# Nanobody designs against ribosomal protein uL14

The target was the eukaryotic large ribosomal subunit protein uL14.

Target sequence: MKRGRAGKMCKLRMAMGLNVCSLMNCADNSGAKNLYIIAVIGIGGRLNKLPKASPGDMVLCSVKKGKPELRKKVLKGVVVRQKKAWRRREGVFVYFEDNAGVIVNDKGEMKGSAIQGPVAKECAELWPKIASCAPAIC

Starting nanobody, numbered sequentially along the chain: QVKLEESGGGLVQAGGSLRLSCAASGSLSSYLLFGWFRQAPGKEREFVADISTANGITYYADSVKGRFTIYRDNYKNTVYLQMNSLKPEDTAVYYCNAISRRDLEQYWGQGTQVTVSS

This is the structural model for those sequences.
Amino acid sequence: MKRGRAGKMCKLRMAMGLNVCSLMNCADNSGAKNLYIIAVIGIGGRLNKLPKASPGDMVLCSVKKGKPELRKKVLKGVVVRQKKAWRRREGVFVYFEDNAGVIVNDKGEMKGSAIQGPVAKECAELWPKIASCAPAIC
Amino acid sequence: QVKLEESGGGLVQAGGSLRLSCAASGSLSSYLLFGWFRQAPGKEREFVADISTANGITYYADSVKGRFTIYRDNYKNTVYLQMNSLKPEDTAVYYCNAISRRDLEQYWGQGTQVTVSS
């Protein structure tokens, strides 16, 4: 059962393609080039015990390349794409060419105004503000 | 309460070496990430290096790659920055930074002065 941000969302199980301590591209136009994943934040803001993330997960991250003001602080991001294939309900496997995320505030509102490239459906279903900035949802 | 205490700064000639220490309150496993930042007079604070407590992966600013090494000692609850081949442009106050696992907040030490003479 899936709900919008008004109710408590329950993210469905999927193959997780991003490890804690790995880099992903920053897909927004905030000025960050990449995002380093420090921790995976569970729904409700609690630290996720698993050291992996997938599209739709919120992460605590830092910028390793990009504008100096972004590199000075720890930020929150949401994963929008992963390279690791995962199975969807229809039985098809889906994957993207890269691992990517976008910078958000605590409410899931993007720091940038636009997303470069597609956003995974799983992410868009959880994050309406991200979905509205996506040029494509796959 | 998180407490970070830096030590090891000082005056050194160009080409020399120093090792900075950051002693953390409690176990290093209480933290997600340790980092070193530096601030030269009249400049903004800049990233130097960090290390993840989960798997020990490190990252370095381009200006220090190959010269500086960040590492940890879980027994002593201390993170180190080994600085080799020091240059006058490395002169700065060096700050230890940590991210607490409990509250996901950043914490800073008081800083230690590093001065590299020509």

All structures and binding effects described here were predicted by computation, not measured in a laboratory.

## 1. Leu33Ile and Ile99Gly

Let's talk about Leu33Ile in CDR1 and Ile99Gly in CDR3. Together they were predicted to hurt binding. In the starting design, Leu33 rested against the target's Ile38, and Ile99 against its Val74. The variant could not be placed reliably on the target. Glycine's lack of a side chain may have cost hydrophobic contact, but the two effects could not be separated, and the starting design remained the current lead.

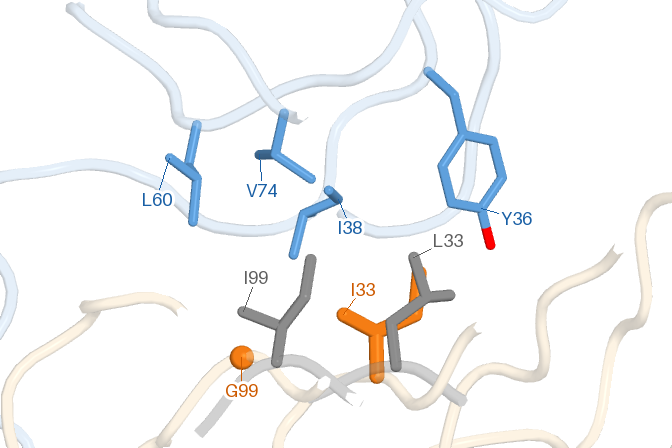
Leu33Ile and Ile99Gly near target Tyr36, Ile38, Leu60 and Val74, with old side chains gray, new ones orange and target residues blue. Only one of the repeated predictions is pictured each time, with dashes for its possible hydrogen bonds; the text follows the consensus of the predictions, so the two can differ.

## 2. Leu32Phe

The Leu32Phe variant's predicted affinity decreased. Leu32, in CDR1, had lain against Ile38 on a target strand, whereas phenylalanine gave no dependable binding pose. Both side chains are hydrophobic, so the rigid, bulkier ring may have been the wrong shape. Leucine stayed.

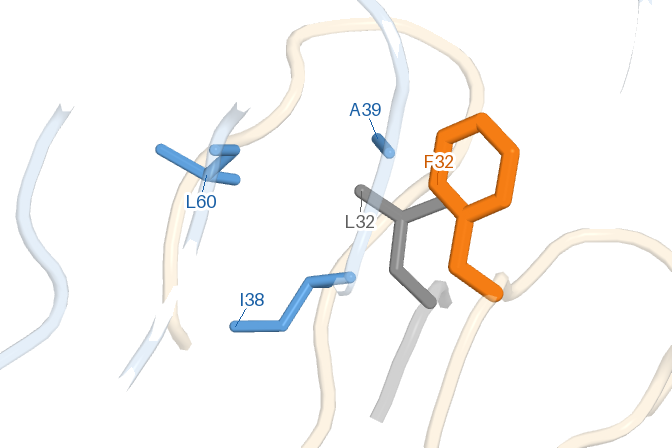
Leu32Phe beside target Ile38, Ala39 and Leu60.

## 3. Leu33Tyr

As a variant of the current lead, Leu33Tyr was predicted to bind about equally well. Tyrosine kept leucine's contact with target Ile38 and also reached Val74. Other contacts formed, including a hydrogen bond from the nanobody's Gln106 to the Val74 backbone, but its Leu32 left Ile38 and its Leu104 left Leu60. Gains and losses may have cancelled, and the replacement was not kept.

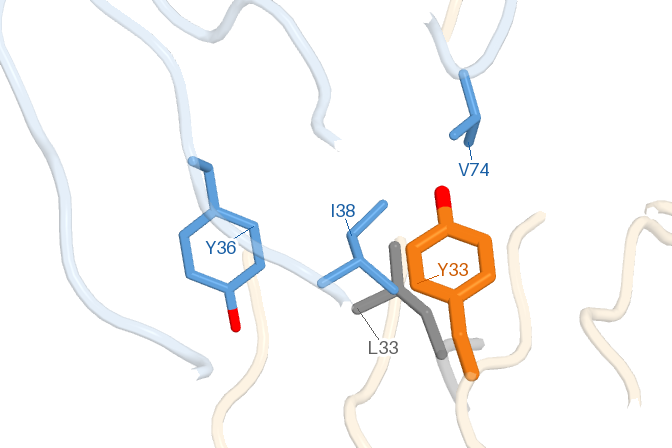
Leu33Tyr beside target Tyr36, Ile38 and Val74.

## 4. Ala54Arg

Consider Ala54Arg in CDR2, which was predicted to help binding. Alanine had only grazed the target's Cys21, and the longer arginine brushed Val20 and Pro51 instead. The nanobody's Leu104 lost contact with target Leu60. These faint contacts did not explain the gain, but the variant became the current lead.

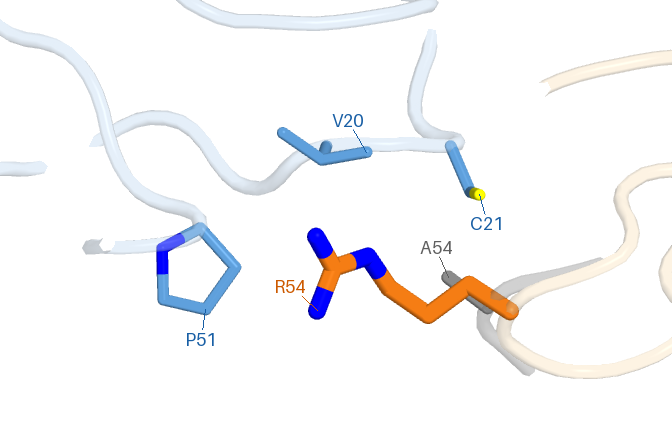
Ala54Arg beside target Val20, Cys21 and Pro51.

## 5. Ser52His

The Ser52His variant's predicted affinity increased greatly. Serine, in CDR2, had made only glancing contact with target Cys21 and Tyr36. Histidine settled against Val20, Cys21 and Ile38 and formed a hydrogen bond with the Ile38 backbone. Its ring offers both a flat surface and polar nitrogens, which probably suited a spot where nonpolar side chains adjoin an accessible backbone.

Nearby, the nanobody's Leu32 gained target Ala39 and Leu47, although some contacts lapsed, including that of its Tyr59 with target Tyr36. His52 was carried forward.

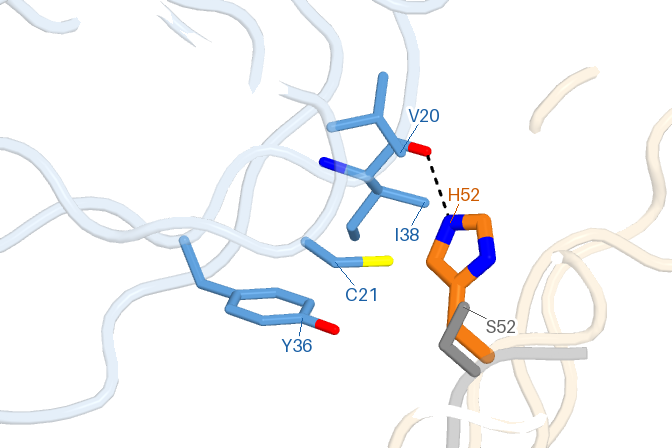
Ser52His beside target Val20, Cys21, Tyr36 and Ile38.

## 6. Leu33Gln and Ile57Lys

With Leu33Gln in CDR1 and Ile57Lys in CDR2, the current lead became a stronger predicted binder. Position 33 still lay against target Ile38, and position 57 against Cys21, so the carbon portions of these polar side chains apparently sufficed. Elsewhere, the nanobody's Phe37, Tyr59 and Ile99 gained contacts with target Lys72, Tyr36 and Ile38, respectively. Neither replacement could be credited alone, and both were kept.

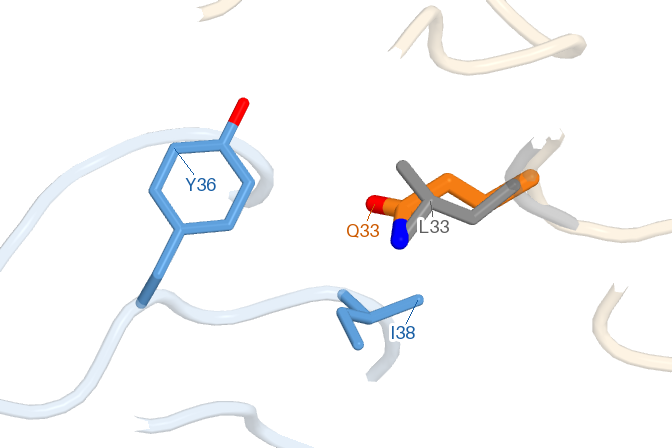
Leu33Gln beside target Tyr36 and Ile38.

## 7. Tyr59Ser

Next came Tyr59Ser in CDR2, which was predicted to hurt binding badly. Tyrosine had spanned the target's Leu23, Tyr36 and Lys64, while serine scarcely reached Lys64. The nanobody also lost hydrogen bonds from Arg54 to the target's Lys49 backbone and from Gln106 to its Lys72 backbone, though Lys57 gained one to the Cys21 backbone. A hydroxyl alone seemed a poor substitute for the broad ring, and tyrosine stayed.

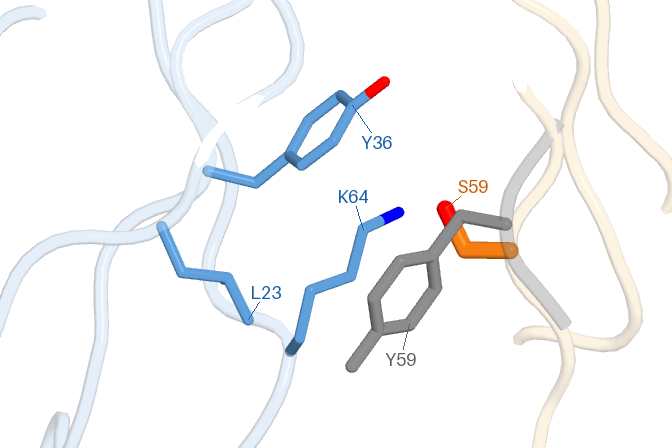
Tyr59Ser beside target Leu23, Tyr36 and Lys64.

## 8. Leu32Pro

The Leu32Pro variant's predicted affinity fell sharply. By now, Leu32 nestled among target Ile38, Ala39 and Leu47, and with proline no convincing complex emerged. Proline has less reach and constrains the backbone, so it may have withdrawn from this hydrophobic patch or distorted CDR1. It was not adopted.

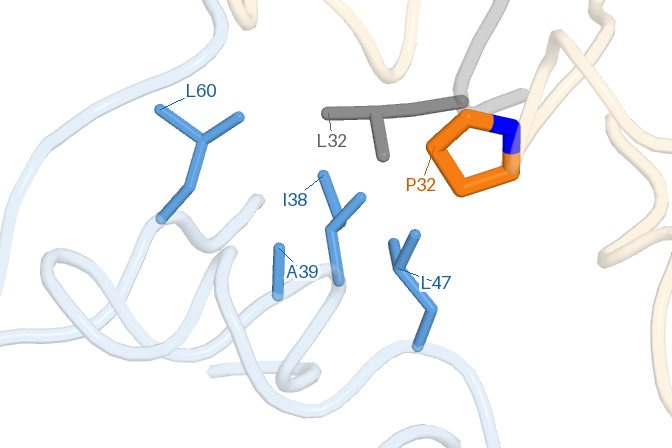
Leu32Pro beside target Ile38, Ala39, Leu47 and Leu60.

## 9. Tyr59Asp

As a variant of the current lead, Tyr59Asp was a much weaker predicted binder. Aspartate retained contact with target Lys64 and formed a salt bridge with it, but gave up Leu23 and Tyr36. As with serine, the nanobody's Arg54 lost its backbone hydrogen bond and Lys57 gained one. Together, the two variants suggested that covering this surface mattered more than pairing with its charge. Tyrosine was retained.

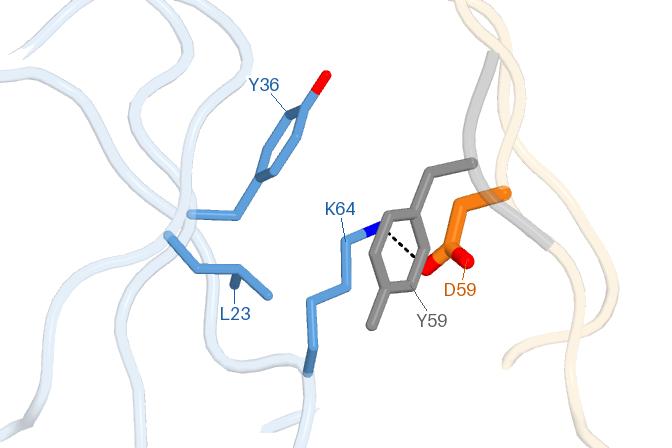
Tyr59Asp beside target Leu23, Tyr36 and Lys64.

## 10. Asp50Ser and Arg101Lys

Let's turn to Asp50Ser in CDR2 and Arg101Lys in CDR3, which together were predicted to hurt binding severely. Asp50 had formed a salt bridge with target Lys64, while Arg101 only skimmed Leu47. The variant had no trustworthy pose. Losing the salt bridge was the likelier cause, although neither replacement was tested alone. Both were discarded.

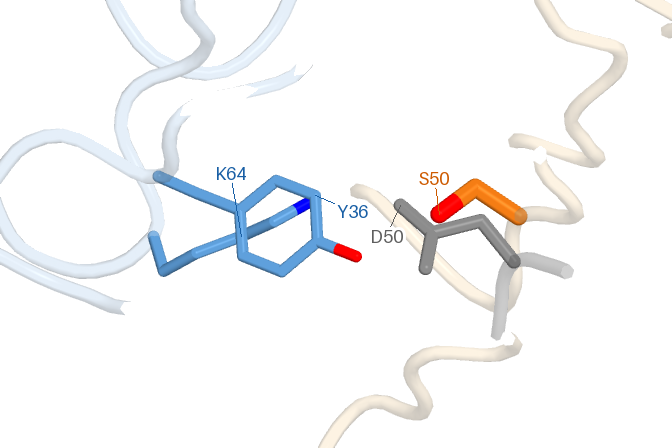
Asp50Ser beside target Tyr36 and Lys64.

## 11. Arg101Tyr

The Arg101Tyr variant's predicted affinity was roughly maintained. The ring sat more fully against target Leu47 than arginine had, as suits a nonpolar neighbor. However, the nanobody's Phe37 left target Lys72, His52 lost its nonpolar contact with Ile38, and Arg54 lost its hydrogen bond. These losses may have offset the local gain, and the current lead was unchanged.

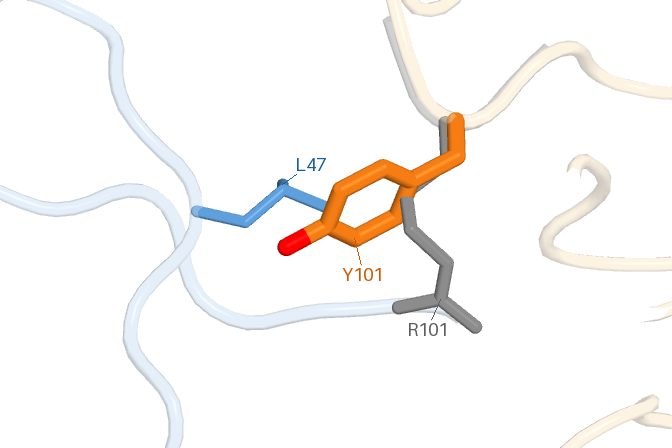
Arg101Tyr beside target Leu47.

## 12. His52Ser

Reverting His52Ser in the current lead gave a weaker predicted binder. Histidine's contacts with target Val20 and Ile38 disappeared, along with the backbone hydrogen bond, leaving serine just within reach of Cys21. This supported the reading of design 5, that the ring contributed directly, and histidine stayed.

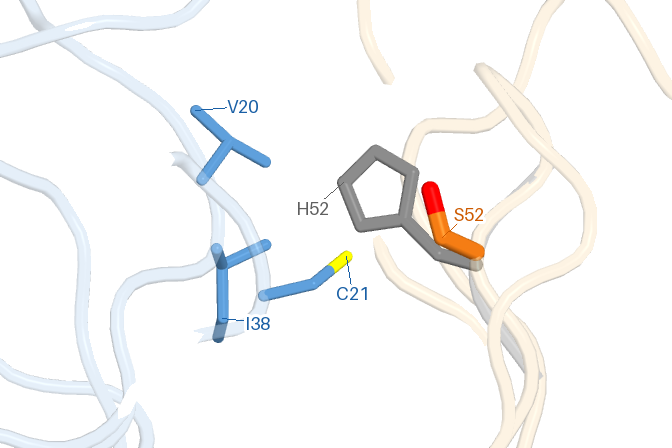
His52Ser beside target Val20, Cys21 and Ile38.

## 13. Arg54Ala

Now take the reversion Arg54Ala, which was predicted to leave binding about the same. In the current lead, arginine lay against target Pro51 and formed a hydrogen bond with the Lys49 backbone, whereas alanine made no lasting contact. Arginine had helped in design 4, so the later replacements may have made it dispensable. It nevertheless remained in place.

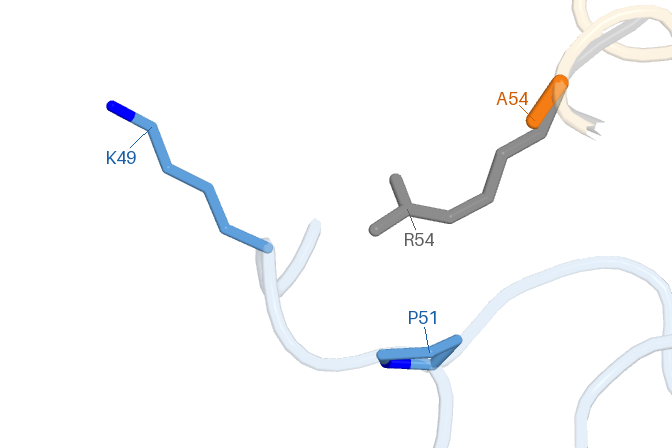
Arg54Ala beside target Lys49 and Pro51.

## 14. Leu32Ile

The Leu32Ile variant's predicted affinity held about steady. Isoleucine preserved the contacts with target Ile38 and Leu47, losing only Ala39. Set beside phenylalanine and proline, this suggested that the patch suited a branched aliphatic side chain of about leucine's size. The current lead kept leucine.

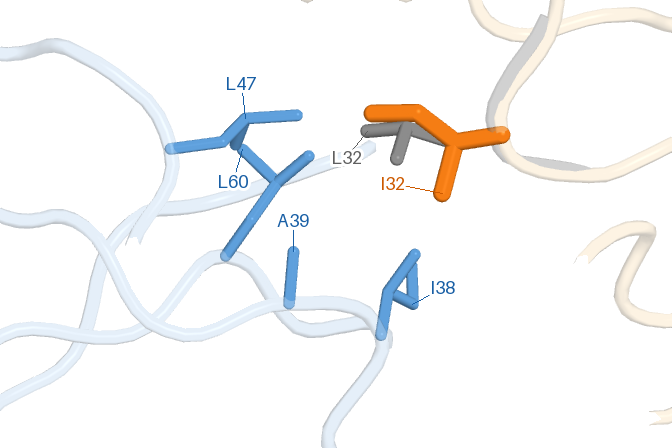
Leu32Ile beside target Ile38, Ala39, Leu47 and Leu60.

## 15. Gln106Glu

As a variant of the current lead, Gln106Glu in CDR3 was predicted to bind far more weakly. Both residues lay against target Val74, but the hydrogen bond moved from the backbone of Lys72 to that of Val74. The nanobody's Arg54 lost its hydrogen bond, and Ile99 replaced Leu104 against target Leu60.

Despite the nearby lysines, no salt bridge appeared. Glutamate lacks glutamine's side-chain hydrogen bond donor, and an unpaired charge beside valine may have been costly. Glutamine stayed.

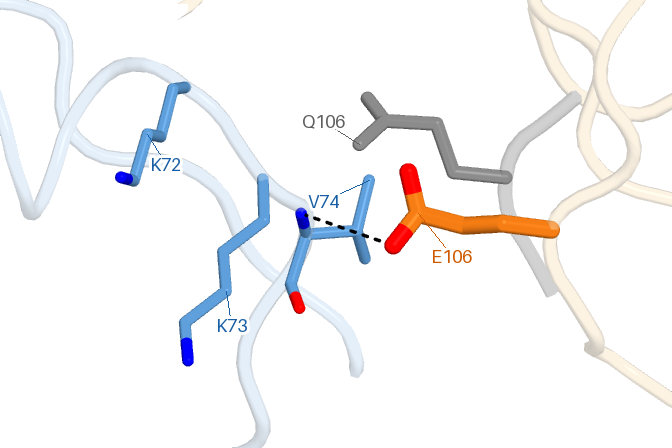
Gln106Glu beside target Lys72, Lys73 and Val74.

## 16. Ile99Asn

Let's talk about Ile99Asn in CDR3. It was predicted to hurt binding greatly. Isoleucine had bridged the target's Ile38 and Val74, and with asparagine the pose became uncertain. A polar amide probably fitted poorly between these hydrophobic residues, a reading consistent with the glycine-containing pair in design 1. Isoleucine was retained.

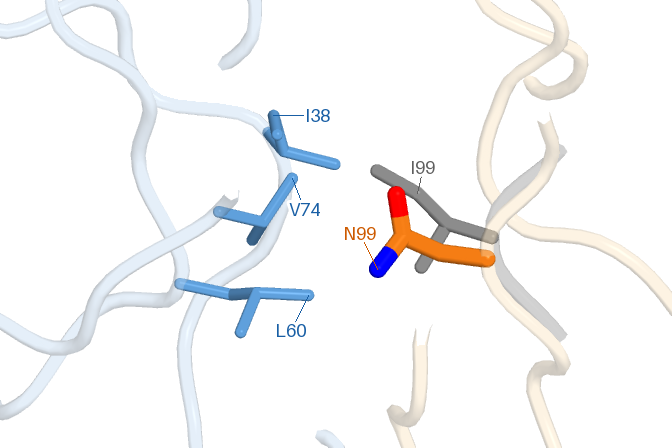
Ile99Asn beside target Ile38, Leu60 and Val74.

## The final design and what the target wants

The best design overall was design 6, which carried Leu33Gln, Ser52His, Ala54Arg and Ile57Lys. It was predicted to bind far better than the starting nanobody, with a confidently modelled interface.

Final sequence: QVKLEESGGGLVQAGGSLRLSCAASGSLSSYLQFGWFRQAPGKEREFVADIHTRNGKTYYADSVKGRFTIYRDNYKNTVYLQMNSLKPEDTAVYYCNAISRRDLEQYWGQGTQVTVSS

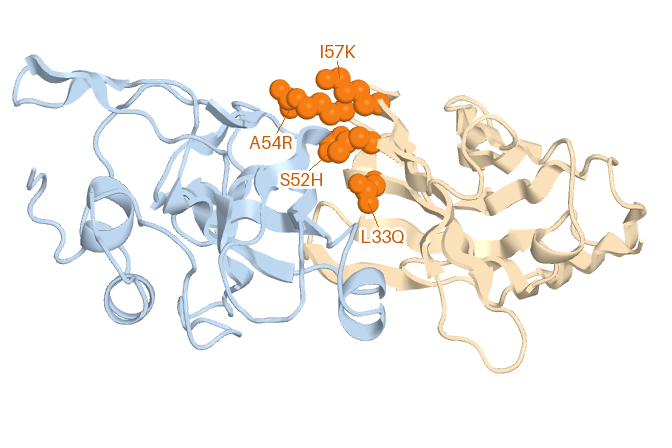
The final complex, with the target pale blue, the nanobody pale orange and side chains that differ from the start as orange spheres.

The predictions favored covering the hydrophobic surface around target Ile38. On the nanobody, this meant leucine or isoleucine at 32, isoleucine at 99 to reach Val74, and histidine at 52 to combine ring contact with a backbone hydrogen bond. They also favored Tyr59 across target Leu23, Tyr36 and Lys64, and neutral Gln106 against the Lys72 backbone and Val74.

Asp50's salt bridge to target Lys64 looked worth preserving, although the evidence came from a paired replacement. The nanobody's Glu44 paired with target Lys72 and its Leu104 met Leu47 and Leu60, but neither was varied. Positions 33, 54 and 101 were more tolerant, and Gln33 and Lys57 were favored as a pair.

The predictions argued against phenylalanine or proline at 32, small polar residues at 52, 59 or 99, and glutamate at 106. Even on this lysine-rich target, neither added negative charge made up for the side chain it replaced.